The starting design is a 63-residue minibinder built largely from helices, and it sits on its target with one face of its second helix. The target is a tyrosine-specific protein phosphatases domain-containing protein from Deltaproteobacteria bacterium, possibly shown here as one domain of a longer chain. Nobody has measured binding here: the structures and the effects of every change alike are computed by a structure prediction model.

Target sequence: MLVPPKNSFQVQGLRSPENFYWVLQDPVPLAGMCLPETNWPWQSIYDCGFTNLVSLHPMGHDPTPLTSIHDQPLEDLISGDSPKDPVLEIGRIRSATRTILKSLSDSQGIVVHCWGGRGRTGTVLGCVLRELGYEGQRVVKFLDEIQRIRGREGWPEAIWQSEIVRKWPDV
Starting binder sequence: MEKTPKEKILEEAEELIEEMDEIVKNSDNEEAKILAFRLAFRFNRFKNEIIEEEEEEEEEEEE

A model of the two together, with the target as the first chain:
Amino acid sequence: MLVPPKNSFQVQGLRSPENFYWVLQDPVPLAGMCLPETNWPWQSIYDCGFTNLVSLHPMGHDPTPLTSIHDQPLEDLISGDSPKDPVLEIGRIRSATRTILKSLSDSQGIVVHCWGGRGRTGTVLGCVLRELGYEGQRVVKFLDEIQRIRGREGWPEAIWQSEIVRKWPDV
Amino acid sequence: MEKTPKEKILEEAEELIEEMDEIVKNSDNEEAKILAFRLAFRFNRFKNEIIEEEEEEEEEEEE
């Protein structure tokens, strides 16, 4: 059963779920977060079982002890419009999704971020959940619920994002 | 002494999960590992749903 994260999974030095939110705990941790700031508590994140990082938005910080394993940005769809080149953007989402699945299959916990940890992060996390066998509409509702628990306007930021997740992998 | 259909399904799921976990642990093929991980994940969820259903049925019978 797909259940929103609970406050019992706190990362020391971060506000959960506002800045950092768990999507899976078992068998391998998977989380989303906002854009890291100066003095981000990377060691605390690592101590919770996260060894790898996916960046969907540029950041200028050293994430040690985490390893940055993917840093290809996605297009910001905060305006609500579809991407300028949907075929290219799907390819970027597929690459990030594959990288995350590889990390999980290697028993390496992984955290994904963009700017707000919402639209782009939710899209990639959603596609991963689809690959893990969760039903499309349940994943969309789950992502929406997580963002509302975080105090955001829900998910998606653009209808295109929810369409990608609902149809994944048949996009 | 015949096993129920649910018991047979649980045993099949456990065997498949074990085979997939061996692939995840031991394979040199990245695509095979990812596929095996995905399938093990799905079968673990399926197995847990059956167990929860049996626990609910036992509770109803005791009441």

The binder's second helix meets three kinds of target surface. Near its beginning, binder E30 forms salt bridges with target R98 and K102, and binder E31 pairs with R98 as well. Binder K33 forms a salt bridge with target D106. In the middle, binder I34 rests on target R98, L101 and K102, while binder F37 covers P27, V28, L104, S105 and L132. Binder F41 continues this greasy strip over target L24, P27, L132 and Y134. Alongside, binder R38 makes a salt bridge with target E131, hydrogen-bonds to that residue's backbone and touches L101. Further on, binder R42 lies against target G133 and binder R45 against Y134. Each variant below starts from the running best, which at first is this design.

The first variant combines I34Q, F37Y and R45H, all on helix 2. The predicted effect of these changes on binding is strongly detrimental, so the running best stays. I34 and F37 both cover greasy target surface in the running best, and R45 touches target Y134. The model gives no dependable placement for the new side chains, so their contacts can't be read. One possible cost is the polar amide of Q34 where a greasy side chain had been.

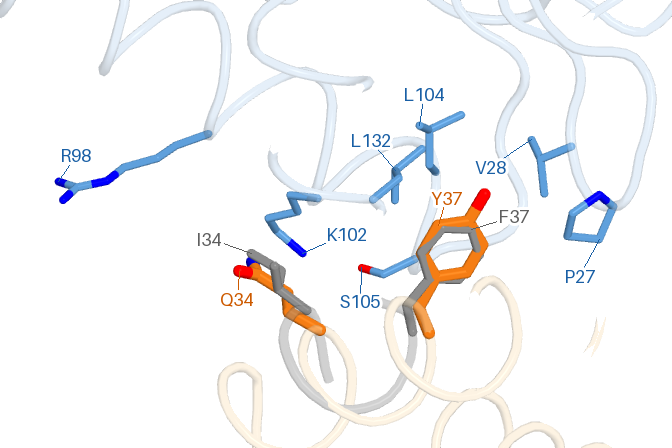
Close-up of F37Y and I34Q near target P27, L104, L132 and R98, with the old side chains gray, the new ones orange and the target's residues blue. These views use one predicted model apiece and draw its polar contacts as dashes; the text goes by what most predictions agree on, which may be fewer bonds.

Next come F37E, F41N and R45K. Given these changes, the variant is expected to fall far short of the running best in binding the target, and it is set aside. F37 and F41 together cover target P27 and L132, among others. Their replacements are charged and polar, which probably suits that greasy surface poorly. The predicted pose is too uncertain to show where any of the three new side chains goes.

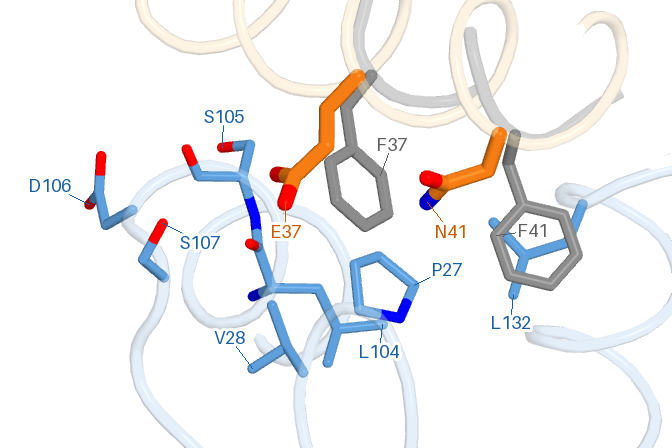
Close-up of F37E and F41N near target P27, V28, L104 and L132, with the variant laid onto the earlier design's pose.

The next variant carries E30Q, I34M and R45H. By prediction, it should bind the target much less tightly than the running best, which is kept. Here the contacts are readable. M34 keeps all of I34's contacts, on target R98, L101 and K102. Q30 still rests on K102 and gains a hydrogen bond to S105, but both of E30's salt bridges are gone. H45 has only a marginal contact with Y134. Losing the negative charge beside two basic target residues may explain part of the drop.

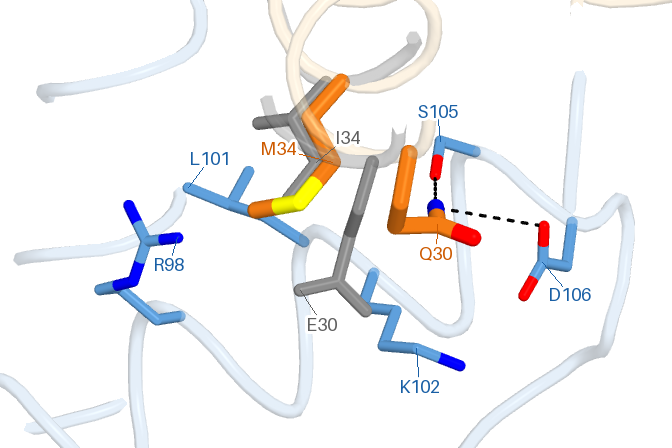
Close-up of I34M and E30Q near target R98, L101, K102 and S105.

I34V, R38Q and F41D follow. Binding was evaluated computationally for this set, which hurts predicted binding badly, so nothing is carried forward. R38 is the partner of target E131 in the running best, and F41 lies over L24, P27, L132 and Y134. Q38 has no charge to offer E131, and D41 brings a charge to a largely greasy area; either could contribute. With no reliable pose for the variant, the new contacts remain unknown.

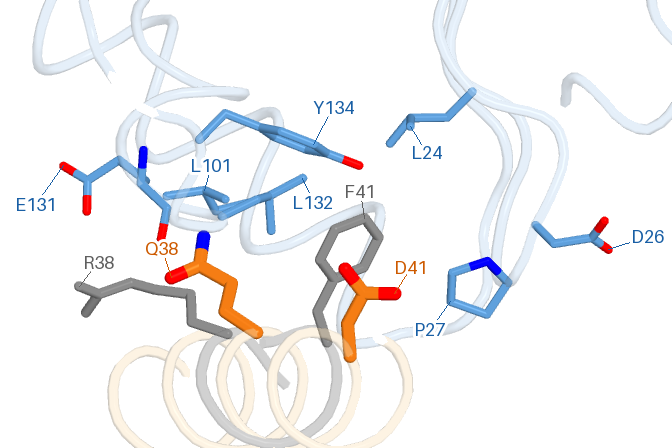
Close-up of F41D and R38Q near target P27, E131, L132 and Y134, with the variant laid onto the earlier design's pose.

Now take E31Q, F37W and R45A. Checked in silico, the set looks like a severe binder downgrade, and the running best is unchanged. E31Q removes the charge that pairs with target R98. F37W keeps an aromatic side chain but a bulkier one, and R45A leaves little to reach Y134. The model can't place these residues with confidence. The lost charge and the added bulk are both plausible causes, and the variant can't separate them.

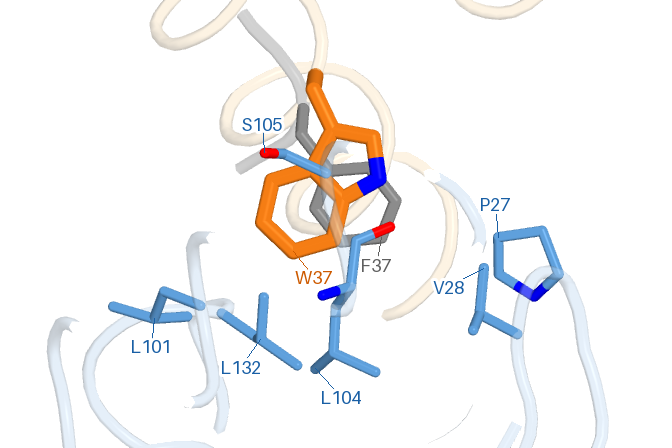
Close-up of F37W near target P27, V28, L104, S105 and L132.

The next changes are K33H, F41Y and R45A. What they produce, where the target is concerned, is weaker predicted binding, by a clear though not extreme margin. The running best stays. H33 touches target S105 and D106 and hydrogen-bonds to D106, in place of K33's salt bridge. Y41 keeps P27, L132 and Y134 and adds hydrogen bonds to Y134 and to the backbone of M1. A45 makes no lasting contact. Elsewhere, E30 loses its salt bridge with K102, I34 its contact with R98, and F37 its contact with V28. The new hydrogen bonds apparently don't make up for these losses.

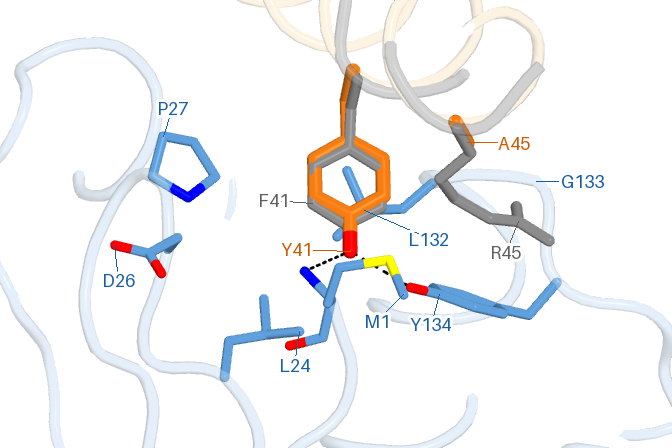
Close-up of F41Y and R45A near target M1, P27, L132, G133 and Y134.

K33R, I34G and F37W are tried together. The predicted effect of these changes on binding is heavily detrimental, and none is kept. R33 preserves the positive charge near target D106, but G34 has no side chain to cover R98, L101 and K102 as I34 does. W37 again brings extra bulk to the area around P27 and L132. The missing side chain at 34 is a likely contributor, though the model offers no trustworthy pose from which to check.

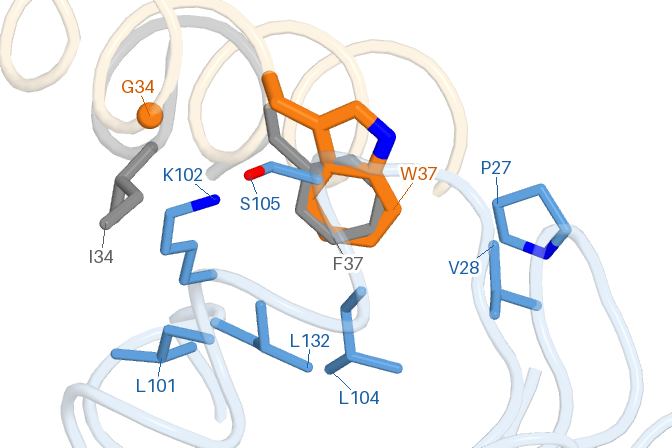
Close-up of F37W and I34G near target P27, L101, K102, L104 and L132.

E31D, K33T and R45Y come next. Given these changes, the variant is expected to roughly equal the running best in binding the target, so the running best is retained. D31 keeps the salt bridge with target R98, as its charge would suggest. T33 only grazes K102 and S105, giving up the pairing with D106. Y45 exchanges contact with Y134 for a hydrogen bond to R138. E30 now touches R98 but loses its salt bridge with K102, and F37 loses V28. Gains and losses seem to balance.

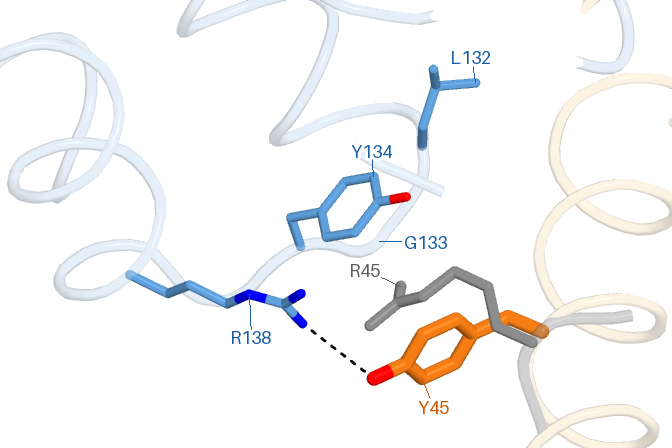
Close-up of R45Y near target L132, G133, Y134 and R138.

The following variant has E31K, R42H and R45K. According to the model, it should bind the target far less tightly than the running best, which remains in place. E31 pairs with target R98; K31 would set a positive charge against another positive charge. That repulsion is a reasonable suspect. R42 lies on G133 and R45 on Y134 before the changes, but the prediction is too unsure to say what H42 and K45 do.

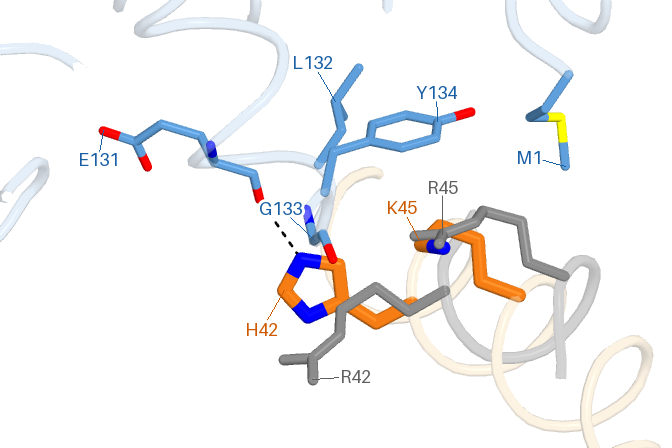
Close-up of R45K and R42H near target E131, L132, G133 and Y134.

F41L and R45M make a two-change variant. Binding was evaluated by prediction for the pair, which hurts it greatly, and the running best doesn't move. Both new side chains are greasy, and F41's surroundings on the target include L24, P27 and L132. Leucine does lack the aromatic ring that faces this area in the running best, but the contacts don't settle whether that matters: no confident placement emerges for either residue.

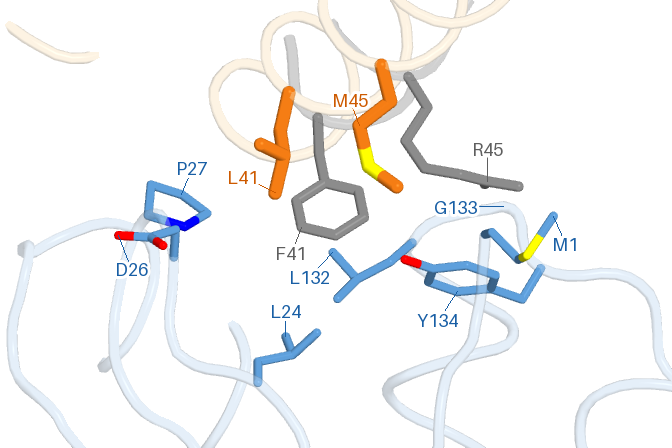
Close-up of F41L and R45M near target L24, P27, L132 and Y134, with the variant laid onto the earlier design's pose.

Consider F37Y, N44R and R45I. Checked in silico, the set looks like a binder upgrade, and all three changes carry forward into a new running best. Y37 keeps every contact F37 had, on target P27, V28, L104, S105 and L132. R44 now touches P27, where N44 had no steady contact. I45 meets G133 as well as Y134, and K33 gains contact with S105. The wider contact may account for the predicted gain, but the three changes arrive together and can't be credited separately.

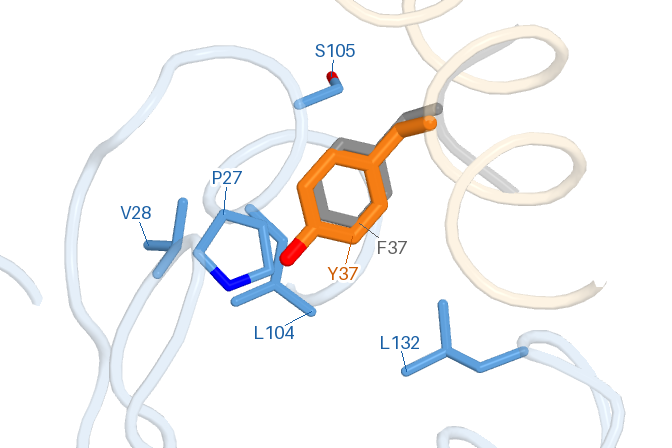
Close-up of F37Y near target P27, V28, L104, S105 and L132.

On this new background come E31K, Y37F and F41Q. What they produce, where the target is concerned, is much weaker predicted binding, so the running best keeps E31, Y37 and F41. F37 recovers exactly the contacts of Y37. K31 loses the salt bridge with target R98 and finds no steady replacement. Q41 stays on P27 and L132 but gives up L24 and Y134. The like charges of K31 and R98 offer one plain explanation, with the reduced contact at 41 a second.

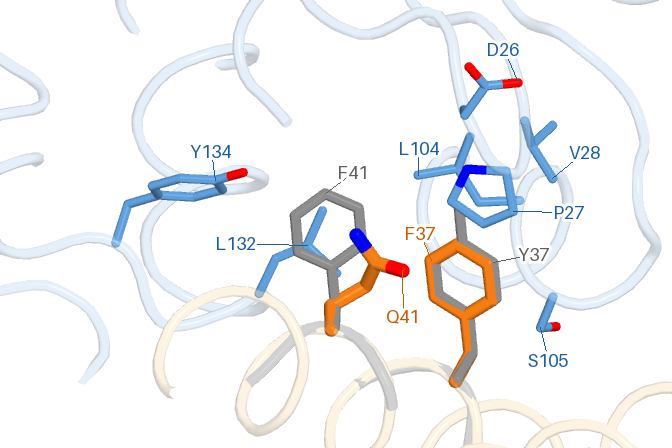
Close-up of Y37F and F41Q near target P27, L104, L132 and Y134.

I34V, R38F and N48D are next. The predicted effect of these changes on binding is very detrimental, and the running best stands. V34, smaller than isoleucine, retains only a faint contact with target S105. F38 touches L101 and L132 but loses both the salt bridge with E131 and the hydrogen bond to its backbone. D48 keeps M1 and adds a hydrogen bond to its backbone, and E52 gains a salt bridge with R138. Meanwhile E30 loses K102, E31 loses R98 and K33 loses S105. The losses around the basic residues and E131 probably outweigh the gains.

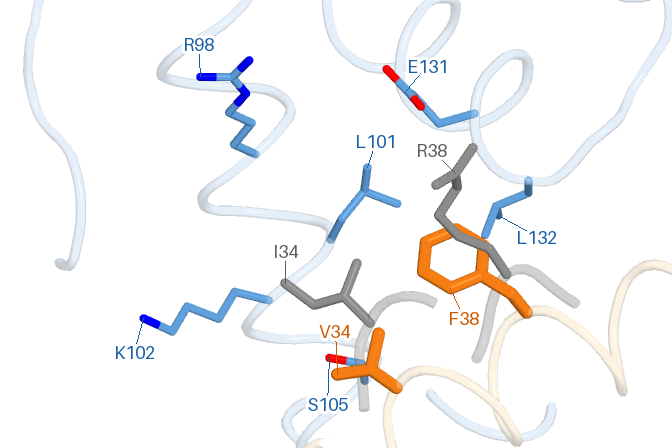
Close-up of R38F and I34V near target L101, K102, E131 and L132.

Now E30R and K33H. Given these changes, the variant is expected to fall far short of the running best in binding the target, and neither is adopted. R30 still rests on target K102, but it places positive charge beside a positive residue. H33 hydrogen-bonds to D106 while losing K33's salt bridge and its contact with S105. Charge mismatch at 30 is a sensible inference, though the change at 33 may share the blame.

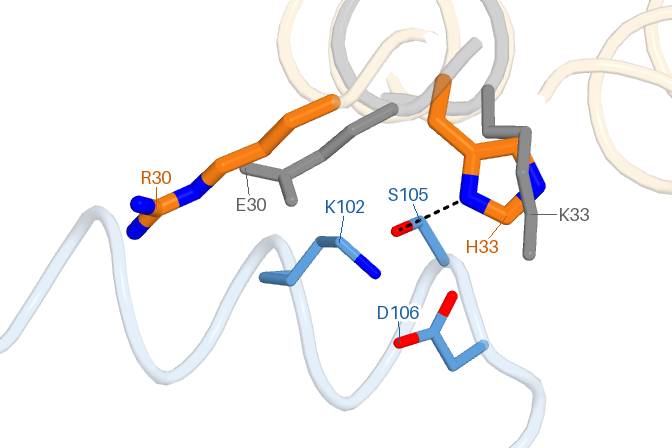
Close-up of K33H and E30R near target K102, S105 and D106.

E31D and F41S are paired next. The model says this variant should bind the target more tightly than the running best, and both changes carry forward. D31 keeps the salt bridge with target R98. S41 gives up F41's contacts with L24, P27 and Y134, keeping L132 and adding a hydrogen bond to its backbone. R38 also gains contact with E131. The small polar side chain may pay for its lost contact through that hydrogen bond, but the pair doesn't reveal which change matters more.

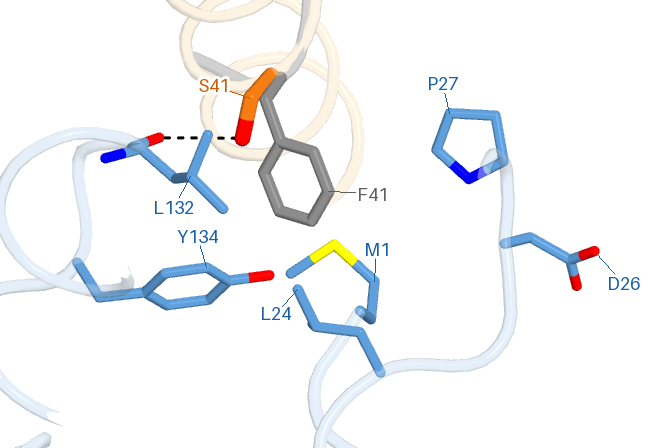
Close-up of F41S near target L24, P27, L132 and Y134.

From this updated running best, D31E and Y37R are tried. Binding was evaluated computationally for the two, which hurt it severely, so D31 and Y37 stay. E31 would keep the negative charge that faces target R98. R37 is the sharper departure: it sets a charged side chain where Y37 covers P27, V28, L104 and L132, which is probably unfavorable. The prediction doesn't fix either new side chain well enough to confirm this.

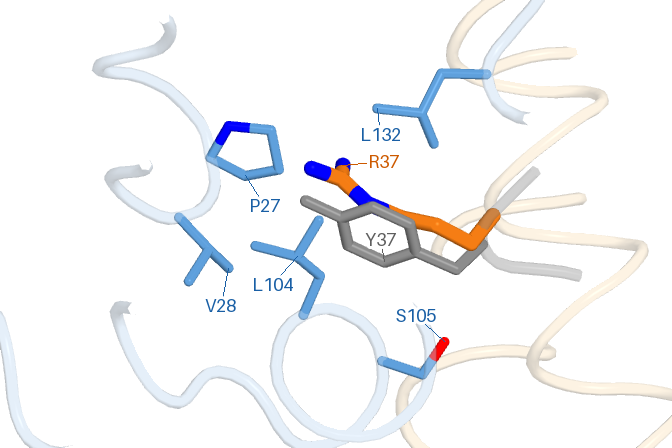
Close-up of Y37R near target P27, V28, L104, S105 and L132.

S41V, R42D and R44Q come as a set. Checked in silico, they look like a drastic binder downgrade, and the running best is untouched. S41 and R42 hydrogen-bond to the backbones of target L132 and E131 respectively, and R44 only brushes P27. Valine's side chain can't form such a hydrogen bond, and D42 brings negative charge near E131. Those are likely problems, though the variant's pose is too doubtful to trace them.

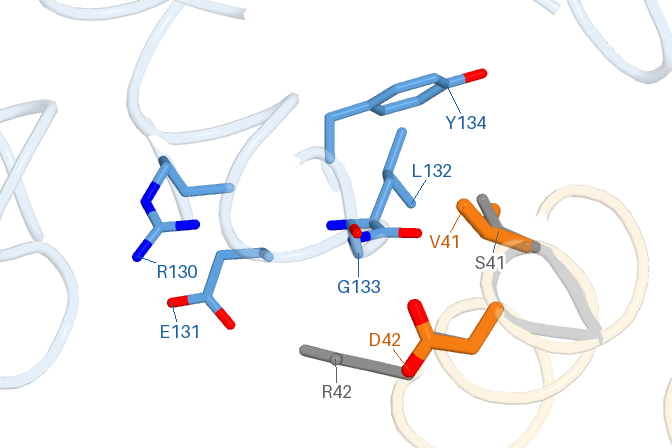
Close-up of R42D and S41V near target E131, L132, G133 and Y134, with the variant laid onto the earlier design's pose.

Next, E30K, Y37F and N48E. What these changes produce, where the target is concerned, is weaker predicted binding, a plain drop that leaves the running best in place. K30 still rests on target K102, but now like charge sits close to like charge, and the salt bridge with R98 is gone. F37 keeps all of Y37's contacts, and position 48 has only a slight touch on M1 before and after. The charge reversal at 30 is the clearest visible loss.

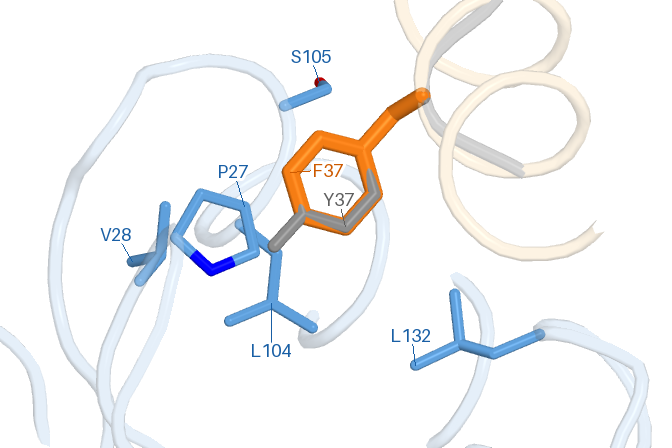
Close-up of Y37F near target P27, V28, L104, S105 and L132.

E30Q, D31Y and R44L are then combined. The predicted effect of these changes on binding is profoundly detrimental, and none is carried forward. Q30 stays on target K102 without the salt bridge to R98, and Y31 makes no steady contact, so both acidic partners of R98 are lost. L44 trades a slight touch on P27 for one on M1. R42 also loses its hydrogen bond to the backbone of E131. The missing negative charge beside R98 is a probable cause.

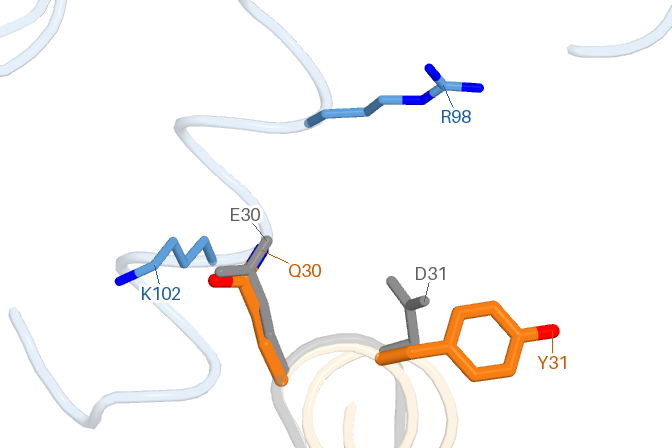
Close-up of E30Q and D31Y near target R98 and K102.

The overall best is therefore the variant that introduced E31D and F41S on top of F37Y, N44R and R45I. It is predicted to bind far better than the starting design, with a confidently modelled interface.

Final binder sequence: MEKTPKEKILEEAEELIEEMDEIVKNSDNEDAKILAYRLASRFRIFKNEIIEEEEEEEEEEEE

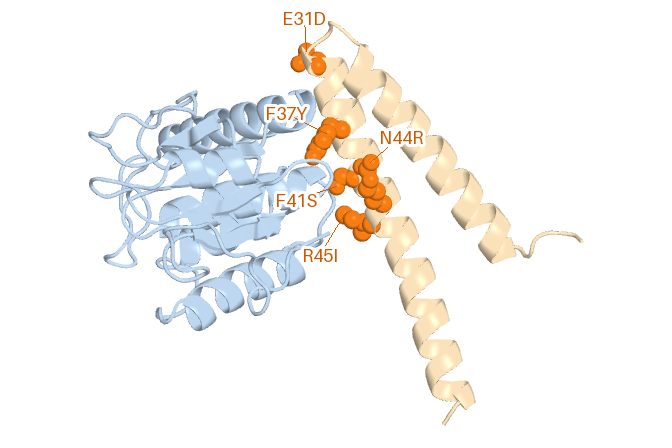
The whole final complex, with the target pale blue, the binder pale orange and the side chains that differ from the start as orange spheres.

What does this target want from a binder? The predictions favor a helix whose side chains match, in turn, a basic, a greasy and a mixed patch. At binder positions 30 and 31, they favor acidic side chains facing target R98 and K102. Every variant with a neutral or basic residue at either position scores worse in prediction, while aspartate serves at 31. At 33, lysine suits target D106, but threonine appears in a variant predicted to hold level, so that salt bridge may not be essential.

At 34, isoleucine is the safe choice over R98, L101 and K102; every variant that replaces it falls far back, though always alongside other changes. At 37, an aromatic ring of moderate size covers P27, V28, L104 and L132. Tyrosine is in the best design, and phenylalanine makes the same contacts, but no variant compares the two alone. Charged residues and tryptophan appear only in variants predicted to be much worse. Arginine at 38 and 42 is best kept, for E131 and its backbone.

Position 41 resists a simple rule. Serine does well beside L132, yet other polar and greasy replacements come with losses, so neither polarity nor size alone predicts the result. At 45, isoleucine against G133 and Y134 belongs to a successful set, but its own share is unknown. Above all, the predictions advise against positive charge facing R98 and K102, lost charge facing E131, and charged side chains over the greasy patch at 37.